An arginine on a helix of the target, an archaeal KEOPS complex Pcc1-like subunit, sits in the middle of the site that this antibody Fv covers. Every structure and outcome here comes from comparing computed models of the interface, and nothing is measured.

Target: MIVKTERPEVVAGALSPELAERIPRTKVSVESRAGEVAITIEADDQTALRAALNSYIRWANVAEETAKEAGRR

Starting design: VH: EVKLEESGGGLVQPGGSMKLSCAASGFKNLFYIIDWVRQSPEKGLEWVAEIMSPDFDGATNYAESVKGRFTISRDDSRSVVYLQMNNLKPEDTGIYYCTGIVSDYWGQGTTLTVSS VL: DIVLTQSPASLAVSLGQRATISCRASESVTEGGYSDFNWFQQKAGQPPKFLIYATSRLASGVPARFSGSGSGTDFSLIIHPVEEDDTAVYFCQQAYELPTTFGGGTKLEIK

Computed backbone of the complex, before any changes:
């Protein structure tokens, strides 16, 4: 999953605390890249994959909105 | 701004076919998972089908009541998701919504009526 | 399939008071302390609107007078204080497993 953002380090940092104990039967890694954040999800089954996708998509949108507001100050 | 707009609903006889479209616009970090959810007075809200982006192998899932009759598909170059509905039954009647990002975004819905 | 049973089916609440809507799942929707359980508001003639995700987290733009709680099989939506704009039908949803399922709805009216 790729999240396009002008503040990749800020978004990646905001997502990192969310990795620890959040979604059963998944492994998630977050990598900052130029203009984007790469989120890799490994899930044991499709139910776990759906839960991880849904959560990380929502969290990434919140993190990006927060990063935009901070950057505009 | 994210917008989802359904189209293609109407009146159809039992056993007939219909194809719904969900056009998406304003996307940033979206379109990874799109669902069809329908609503009727008798059954309330009912999940119908789901499609994931090619990043997740384009995986599809269907409610048991529609499996084998409905096919969800996507055309990412046009930002559209389709629902092909075959062998329609009166119990398929309802308002069909497409939704994105875990139901954060809903279209206005398109109405399907399956009746003689 | 996980069946969600909402109660009550309808309620009338005086302006400024508390509304409590309950939803019970036929199986636990909590795993590892995480509950993928959501609440929606639907006003007449409109699509559902997202209110609460992950049991207790407010969706963007939702006022703090909405709150959610619960775990396992028992979940609640609380609206306090109730305002006239809150007249709607409220639905719970579990997104823990497929098929994702919804409650039958609770109609809230303001006296």
């Amino acid at each position: 999953m790729i999240v396009k953002t002008e503040r990749p380090e800020v978004v990646a940092g905001a997502l990192s605390p969310e990795l620890a104990e959040r979604i059963p039967r998944t492994k998630v890694s977050v990598e900052s890249r130029a203009g984007e954040v790469a989120i890799t999800i490994e899930a044991d089954d499709q139910t776990a994959l759906r839960a991880a996708l849904n959560s990380y998509i929502r969290w990434a949108n919140v993190a990006e909105e927060t990063a935009k507001e901070a950057g505009r100050r | 701004e994210v917008k989802l707009e359904e189209s293609g609903g109407g009146l159809v006889q039992p056993g007939g076919s219909m194809k719904l479209s969900c056009a998406a616009s304003g996307f940033k970090n979206l379109f990874y998972i799109i669902d069809w959810v329908r609503q009727s007075p008798e059954k309330g809200l009912e999940w119908v089908a789901e499609i994931m982006s090619p990043d997740f192998d384009g995986a599809t899932n269907y409610a048991e009541s529609v499996k084998g009759r409905f096919t969800i598909s996507r055309d990412d170059s046009r930002s559209v998701v389709y629902l092909q509905m075959n062998n329609l039954k009166p119990e398929d009647t309802g308002i069909y919504y497409c939704t994105g990002i875990v139901s954060d975004y809903w279209g206005q819905g398109t109405t399907l009526t399956v009746s003689s | 399939d996980i069946v969600l049973t909402q109660s009550p089916a309808s309620l009338a609440v005086s302006l400024g008071q508390r509304a409590t809507i309950s939803c019970r799942a036929s199986e636990s929707v909590t795993e590892g302390g995480y509950s993928d359980f959501n609440w929606f508001q639907q006003k007449a003639g409109q699509p559902p609107k997202f209110l609460i995700y992950a049991t207790s987290r407010l969706a963007s733009g939702v006022p703090a007078r909405f709150s959610g709680s619960g775990s396992g099989t028992d979940f609640s939506l609380i609206i306090h204080p109730v305002e006239e704009d809150d007249t709607a039908v409220y639905f719970c949803q579990q997104a823990y497993e497929l098929p994702t399922t919804f409650g039958g709805g609770t109609k809230l009216e303001i006296k």

Numbering is sequential along each chain, and antibody residues carry a VH or VL label. That arginine, target Arg50, starts in salt bridges with VH Asp35 and VH Glu50. VH also covers the target's hydrophobic Leu49, Leu53 and Ile57, while VL reaches target Arg58 and the loop around Pro24. Each round mutates the running best.

Round 1 is VL Tyr96Phe, in CDR-L3, where the tyrosine only grazes target Thr47. Predicted binding is about the same, so the starting design stays. Phenylalanine grazes the same residue, suggesting that the hydroxyl contributes little.

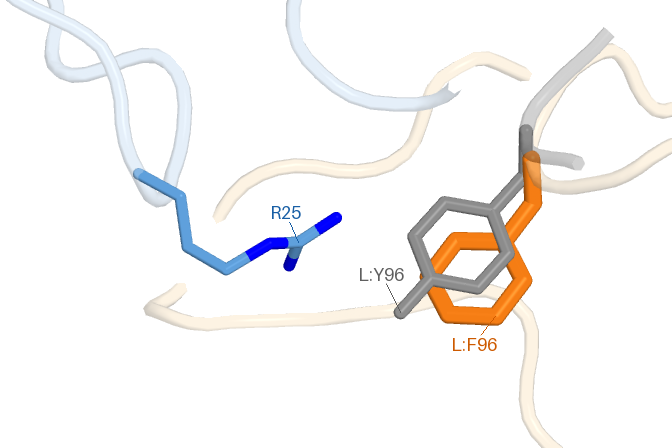
VL Tyr96Phe is shown with the old side chain in gray, the new one in orange and target Arg25 in blue. Throughout, dashed lines are the polar contacts of just the one model drawn; the text goes by what most predictions agree on, which may be fewer bonds.

Round 2 makes VH Ile101Lys in CDR-H3, replacing a side chain that rests on target Ile57. The calculation has no real preference, and isoleucine stays. Lysine lies against target Asn54 instead and finds no salt bridge, apparently trading one contact for another.

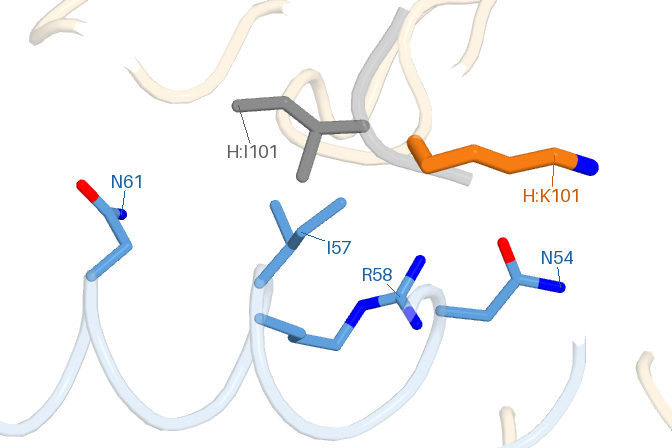
VH Ile101Lys appears with target Asn54, Ile57, Arg58 and Asn61.

Round 3 tries VL Leu98Tyr, at a CDR-L3 leucine that lies against target Arg50. The mutant is predicted to bind more tightly and becomes the running best. Tyrosine covers target Gln46 and Thr47, while VH Ile33 meets Arg50 and VH Asn61 hydrogen-bonds to Gln46. Better coverage of this end of the helix probably outweighs the contacts that VH Asn29 loses with target Val3 and Lys4.

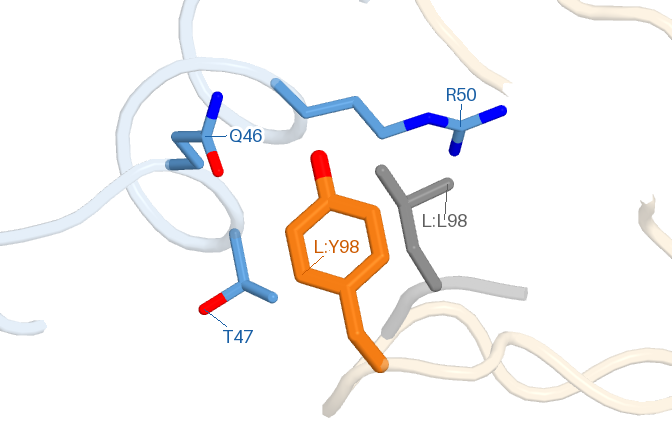
VL Leu98Tyr appears with target Gln46, Thr47 and Arg50.

Round 4 is VH Ile101Leu, at an isoleucine that now only brushes target Asn54 and Arg58. The prediction hardly moves, and the mutation is dropped. Leucine fits against target Leu53, Asn54 and Ile57, but VL Tyr98 loses target Thr47. Extra hydrophobic contact here seems to bring no net gain.

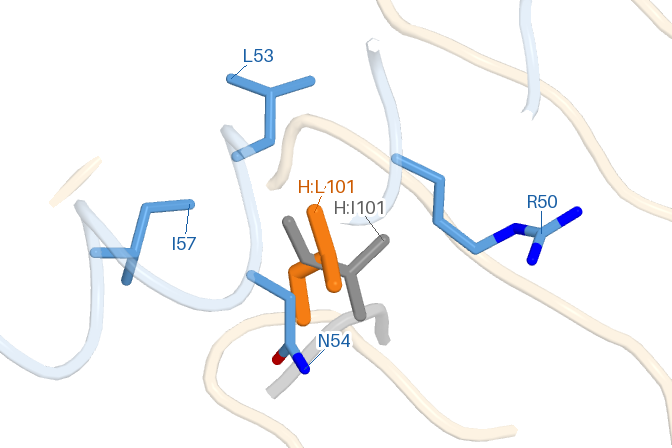
VH Ile101Leu is drawn with target Arg50, Leu53, Asn54 and Ile57.

In round 5, VH Phe56Tyr adds a hydroxyl to a CDR-H2 ring lying on target Leu49 and Leu53. The two designs come out level, so phenylalanine stays. Tyrosine covers the same leucines, which suggests that the shared ring does the work.

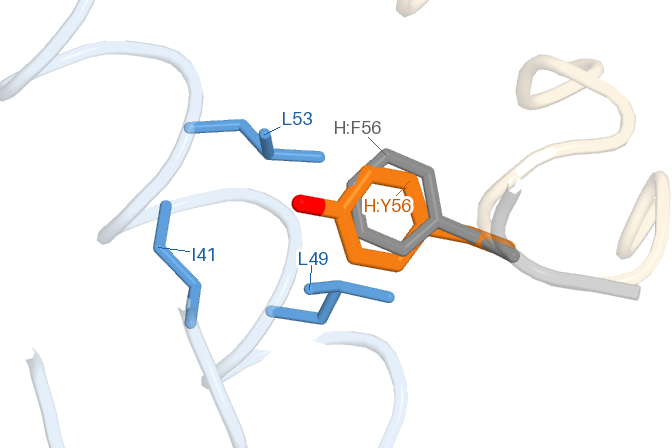
VH Phe56Tyr is drawn with target Ile41, Leu49 and Leu53.

Round 6 makes VH Ile101Asn, again replacing the isoleucine that brushes target Asn54 and Arg58. The calculation favors it, and it is carried forward. The new residue hydrogen-bonds with target Asn54 through both side-chain and backbone groups and touches Ile57, while VL Tyr34 regains a hydrogen bond to target Ser55. A short amide can both donate and accept hydrogen bonds, which may explain why it helps where lysine and leucine, merely resting on Asn54, do not.

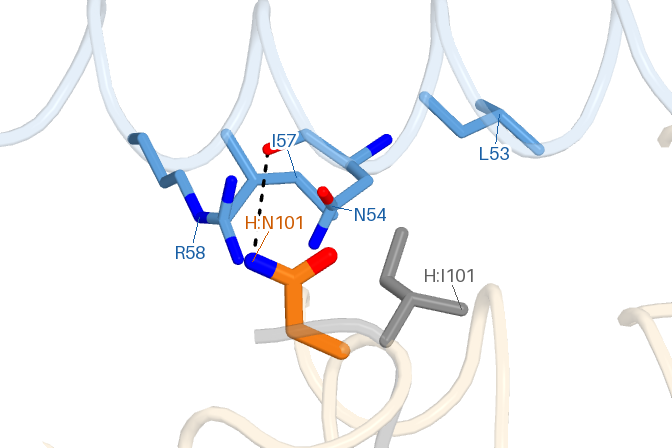
VH Ile101Asn is shown with target Leu53, Asn54, Ile57 and Arg58.

Round 7 tries VH Glu50Phe in CDR-H2, where the glutamate forms a salt bridge with target Arg50. This design is predicted to bind far more weakly and is discarded. The ring settles against target Gln46, the salt bridge is gone, and VH Asn101 loses hydrogen bonds to target Asn54. The likely cost is taking a countercharge away from an arginine inside the interface.

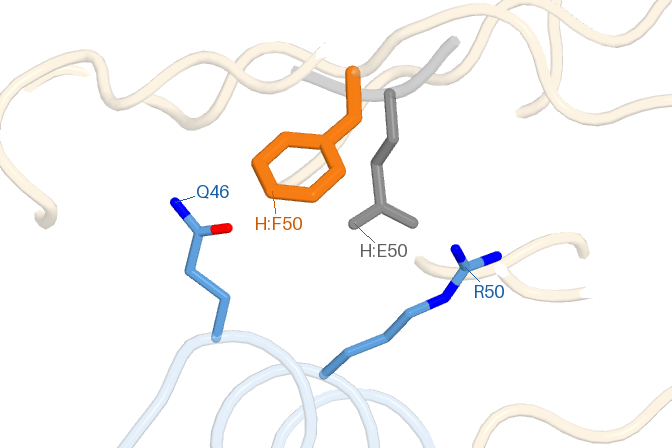
VH Glu50Phe is shown with target Gln46 and Arg50.

Round 8 repeats VL Tyr96Phe on the current running best, where the tyrosine lightly touches target Thr47 and Arg50. Predicted binding is essentially unchanged, and tyrosine stays. Phenylalanine makes the same marginal contacts, so the hydroxyl again looks dispensable.

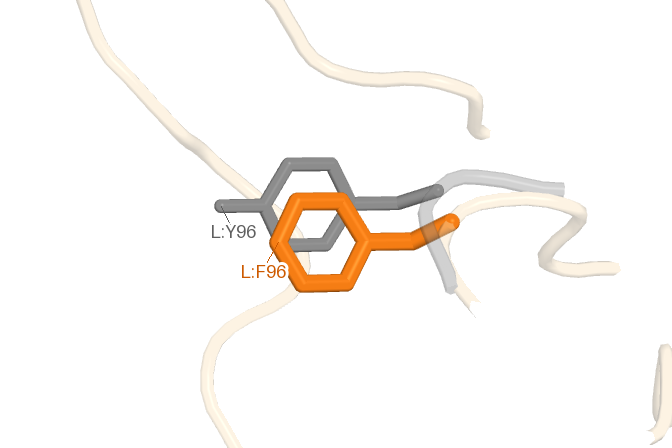
VL Tyr96Phe is shown with no target residue near enough to draw.

Round 9 combines VL Glu31Asp, Tyr53Arg, Ser60Gly and Tyr96Arg. In CDR-L1, VL Glu31 touches target Pro24 and pairs with Arg25, while the framework's VL Tyr53 lies against target Arg58. VL Ser60 skims target Glu65, and VL Tyr96 skims target Thr47 and Arg50. The set is strongly disfavored by the calculation, and none of it is kept.

The aspartate preserves the old contacts, and the glycine has no lasting ones. VL Arg53 pairs with target Glu21 but sits beside target Arg58, which loses its salt bridge to VL Asp36, and VL Arg96 lands near target Arg25. Repulsion between positive charges is a plausible cause, though no single mutation can be blamed.

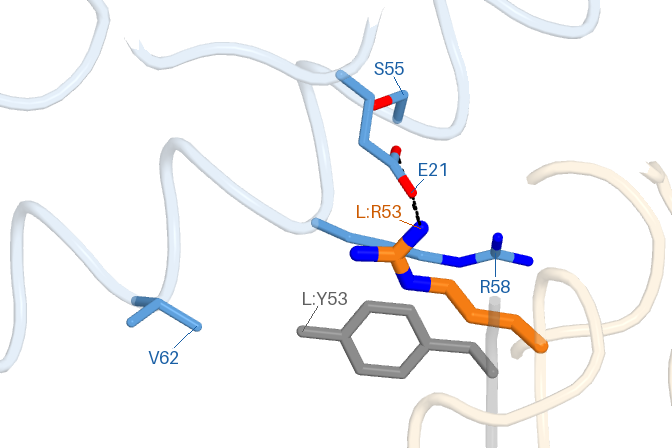
VL Tyr53Arg appears with target Glu21, Ser55, Arg58 and Val62.

Round 10 is VL Thr100Phe, at a CDR-L3 threonine that hydrogen-bonds to target Arg50. Binding is predicted to be weaker, so threonine stays. The ring lies against the arginine without that bond, and hydrogen bonds to target Asn54 and Ser55 also go, although VH Asp35 regains its salt bridge to Arg50. A bulky group here probably disturbs the surrounding polar network.

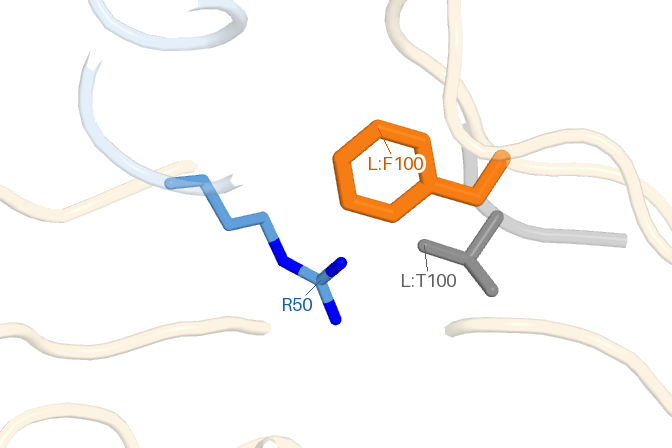
VL Thr100Phe appears with target Arg50.

Round 11 combines VH Phe31Leu, Met52Phe, Phe56Tyr and Val102Ala. VH Phe31, in CDR-H1, has no consistent contact with the target. In CDR-H2, VH Met52 touches target Leu49 and Arg50, and VH Phe56 covers Leu49 and Leu53. VH Val102, in CDR-H3, meets target Arg50 and Asn54. The combination is favored by the calculation and becomes the running best.

VH Leu31 stays off the target, while VH Phe52 spreads across target Gln46, Leu49, Arg50 and Leu53. VH Tyr56 keeps the leucines and hydrogen-bonds to the backbone of target Met1. VH Ala102 sits against target Asn54 and Arg58, its backbone hydrogen-bonding to the latter. VH Lys28 also regains a salt bridge to target Glu64, though VH Asn101 loses its backbone-mediated bonds with Asn54. A broader ring and a smaller CDR-H3 side chain may fit the helix better, but the credit belongs to the set.

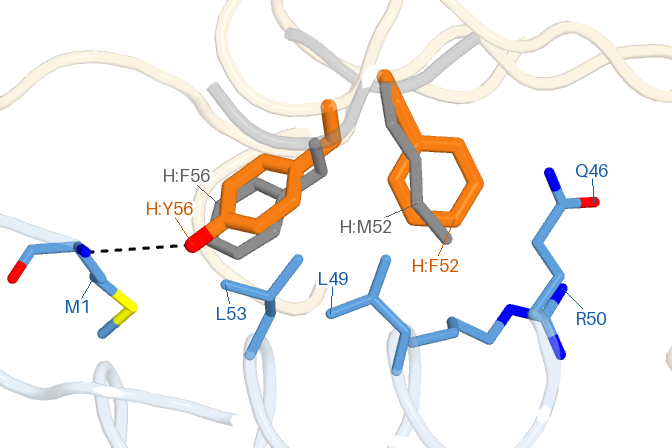
VH Met52Phe and Phe56Tyr are drawn with target Met1, Gln46, Leu49, Arg50 and Leu53.

Round 12 makes VL Ala95Glu in CDR-L3, where the alanine scarcely reaches target Thr47 and Arg50. The mutant is predicted to bind more tightly, and the glutamate is kept. It forms salt bridges with target Arg50 and Arg58, and the bridge from VH Asp35 to Arg50 returns. A carboxylate within reach of both arginines probably offsets their concentrated positive charge.

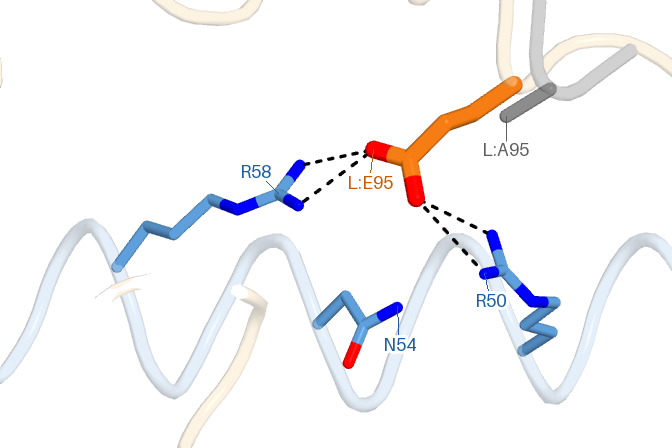
VL Ala95Glu is drawn with target Arg50, Asn54 and Arg58.

Round 13 tries VL Ser60Gly alone, at a CDR-L2 serine that now hydrogen-bonds to target Glu65. The calculation is indifferent, and serine stays. Glycine gives up the bond and only skims target Val62 and Glu65, so this peripheral contact seems to be worth little.

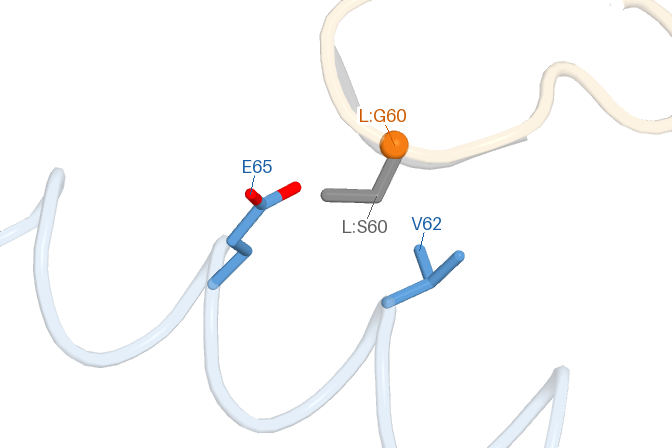
VL Ser60Gly is shown with target Val62 and Glu65.

Round 14 combines VH Phe52Tyr and Asp104Gly with VL Ala54Leu and Glu95Lys. VH Phe52 covers target Gln46, Leu49, Arg50 and Leu53, and VL Glu95 bridges Arg50 and Arg58. VH Asp104 and VL Ala54 only graze target Asn61 and Glu21, respectively. The calculation heavily disfavors this design, leaving the running best in place.

VH Tyr52 hydrogen-bonds to the backbone of target Gln46 but leaves Arg50, VH Gly104 brushes target Arg58, and VL Leu54 meets target Trp59. VL Lys95 touches Arg50 and hydrogen-bonds to it through the backbone, but the glutamate's salt bridges vanish, as does that of VH Asp35. The charge reversal is the likeliest cause, although it is not tested alone.

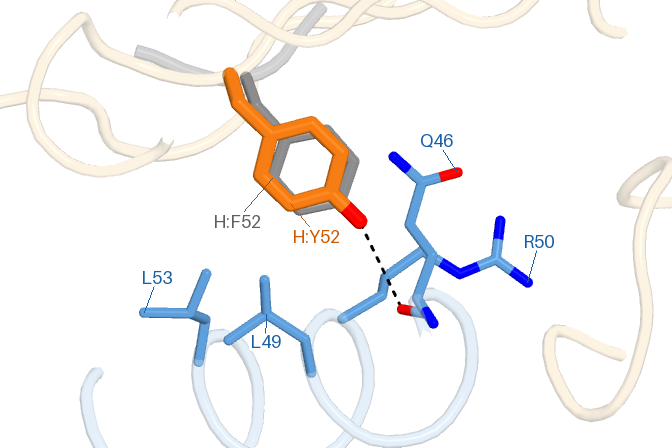
VH Phe52Tyr is shown with target Gln46, Leu49, Arg50 and Leu53.

Round 15 is VL Tyr34His in CDR-L1, where the tyrosine lies along target Glu21, Ile23 and Pro24 and hydrogen-bonds to Ser55. Predicted binding holds about steady, and tyrosine stays. Histidine still touches Glu21 and Pro24 and hydrogen-bonds to Glu21, perhaps making up for the lost contacts.

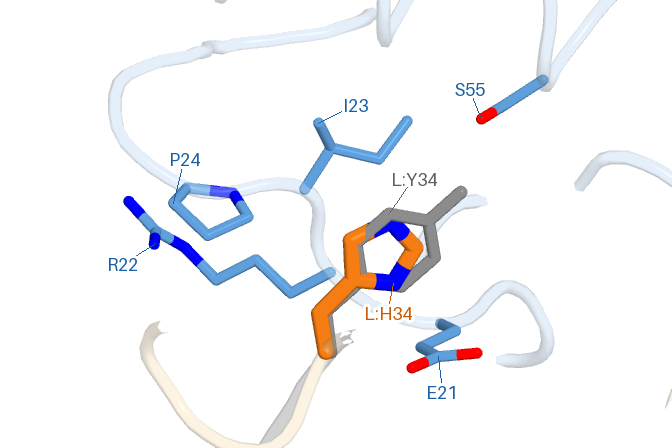
VL Tyr34His appears with target Glu21, Arg22, Ile23, Pro24 and Ser55.

The overall best is the round 12 design, which is predicted to bind far more tightly than the start and has a confidently modelled interface. It carries VH Phe31Leu, Met52Phe, Phe56Tyr, Ile101Asn and Val102Ala, with VL Ala95Glu and Leu98Tyr.

Final design: VH: EVKLEESGGGLVQPGGSMKLSCAASGFKNLLYIIDWVRQSPEKGLEWVAEIFSPDYDGATNYAESVKGRFTISRDDSRSVVYLQMNNLKPEDTGIYYCTGNASDYWGQGTTLTVSS VL: DIVLTQSPASLAVSLGQRATISCRASESVTEGGYSDFNWFQQKAGQPPKFLIYATSRLASGVPARFSGSGSGTDFSLIIHPVEEDDTAVYFCQQEYEYPTTFGGGTKLEIK

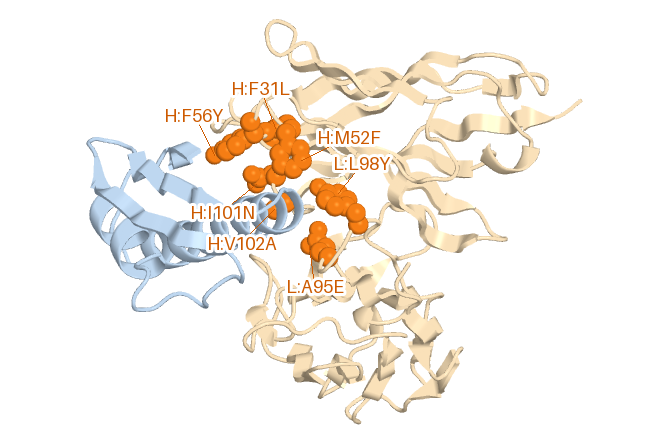
The whole final complex shows the target in pale blue, the antibody in pale orange and the side chains that differ from the start as orange spheres.

Above all, the predictions favor acidic partners for the target's arginines: VH Asp35 and Glu50 at Arg50, VL Glu95 between Arg50 and Arg58, and VL Glu31 at Arg25. Around these they favor aromatic cover, with VL Tyr98 near target Thr47 and rings at VH 52 and 56 over target Leu49 and Leu53. Near target Asn54, they prefer asparagine at VH 101, although its hydrogen bonds do not persist in the final model. The small alanine at VH 102, like the phenylalanine at VH 52, is supported only as part of a set.

The predictions disfavor replacing a polar partner of Arg50, such as VH Glu50 or VL Thr100, with a bulky hydrophobic ring. They also disfavor combinations that put arginine or lysine beside the target's arginines. A hydroxyl more or less at VH 56 or VL 96, glycine at VL 60 and histidine at VL 34 each make little computed difference alone.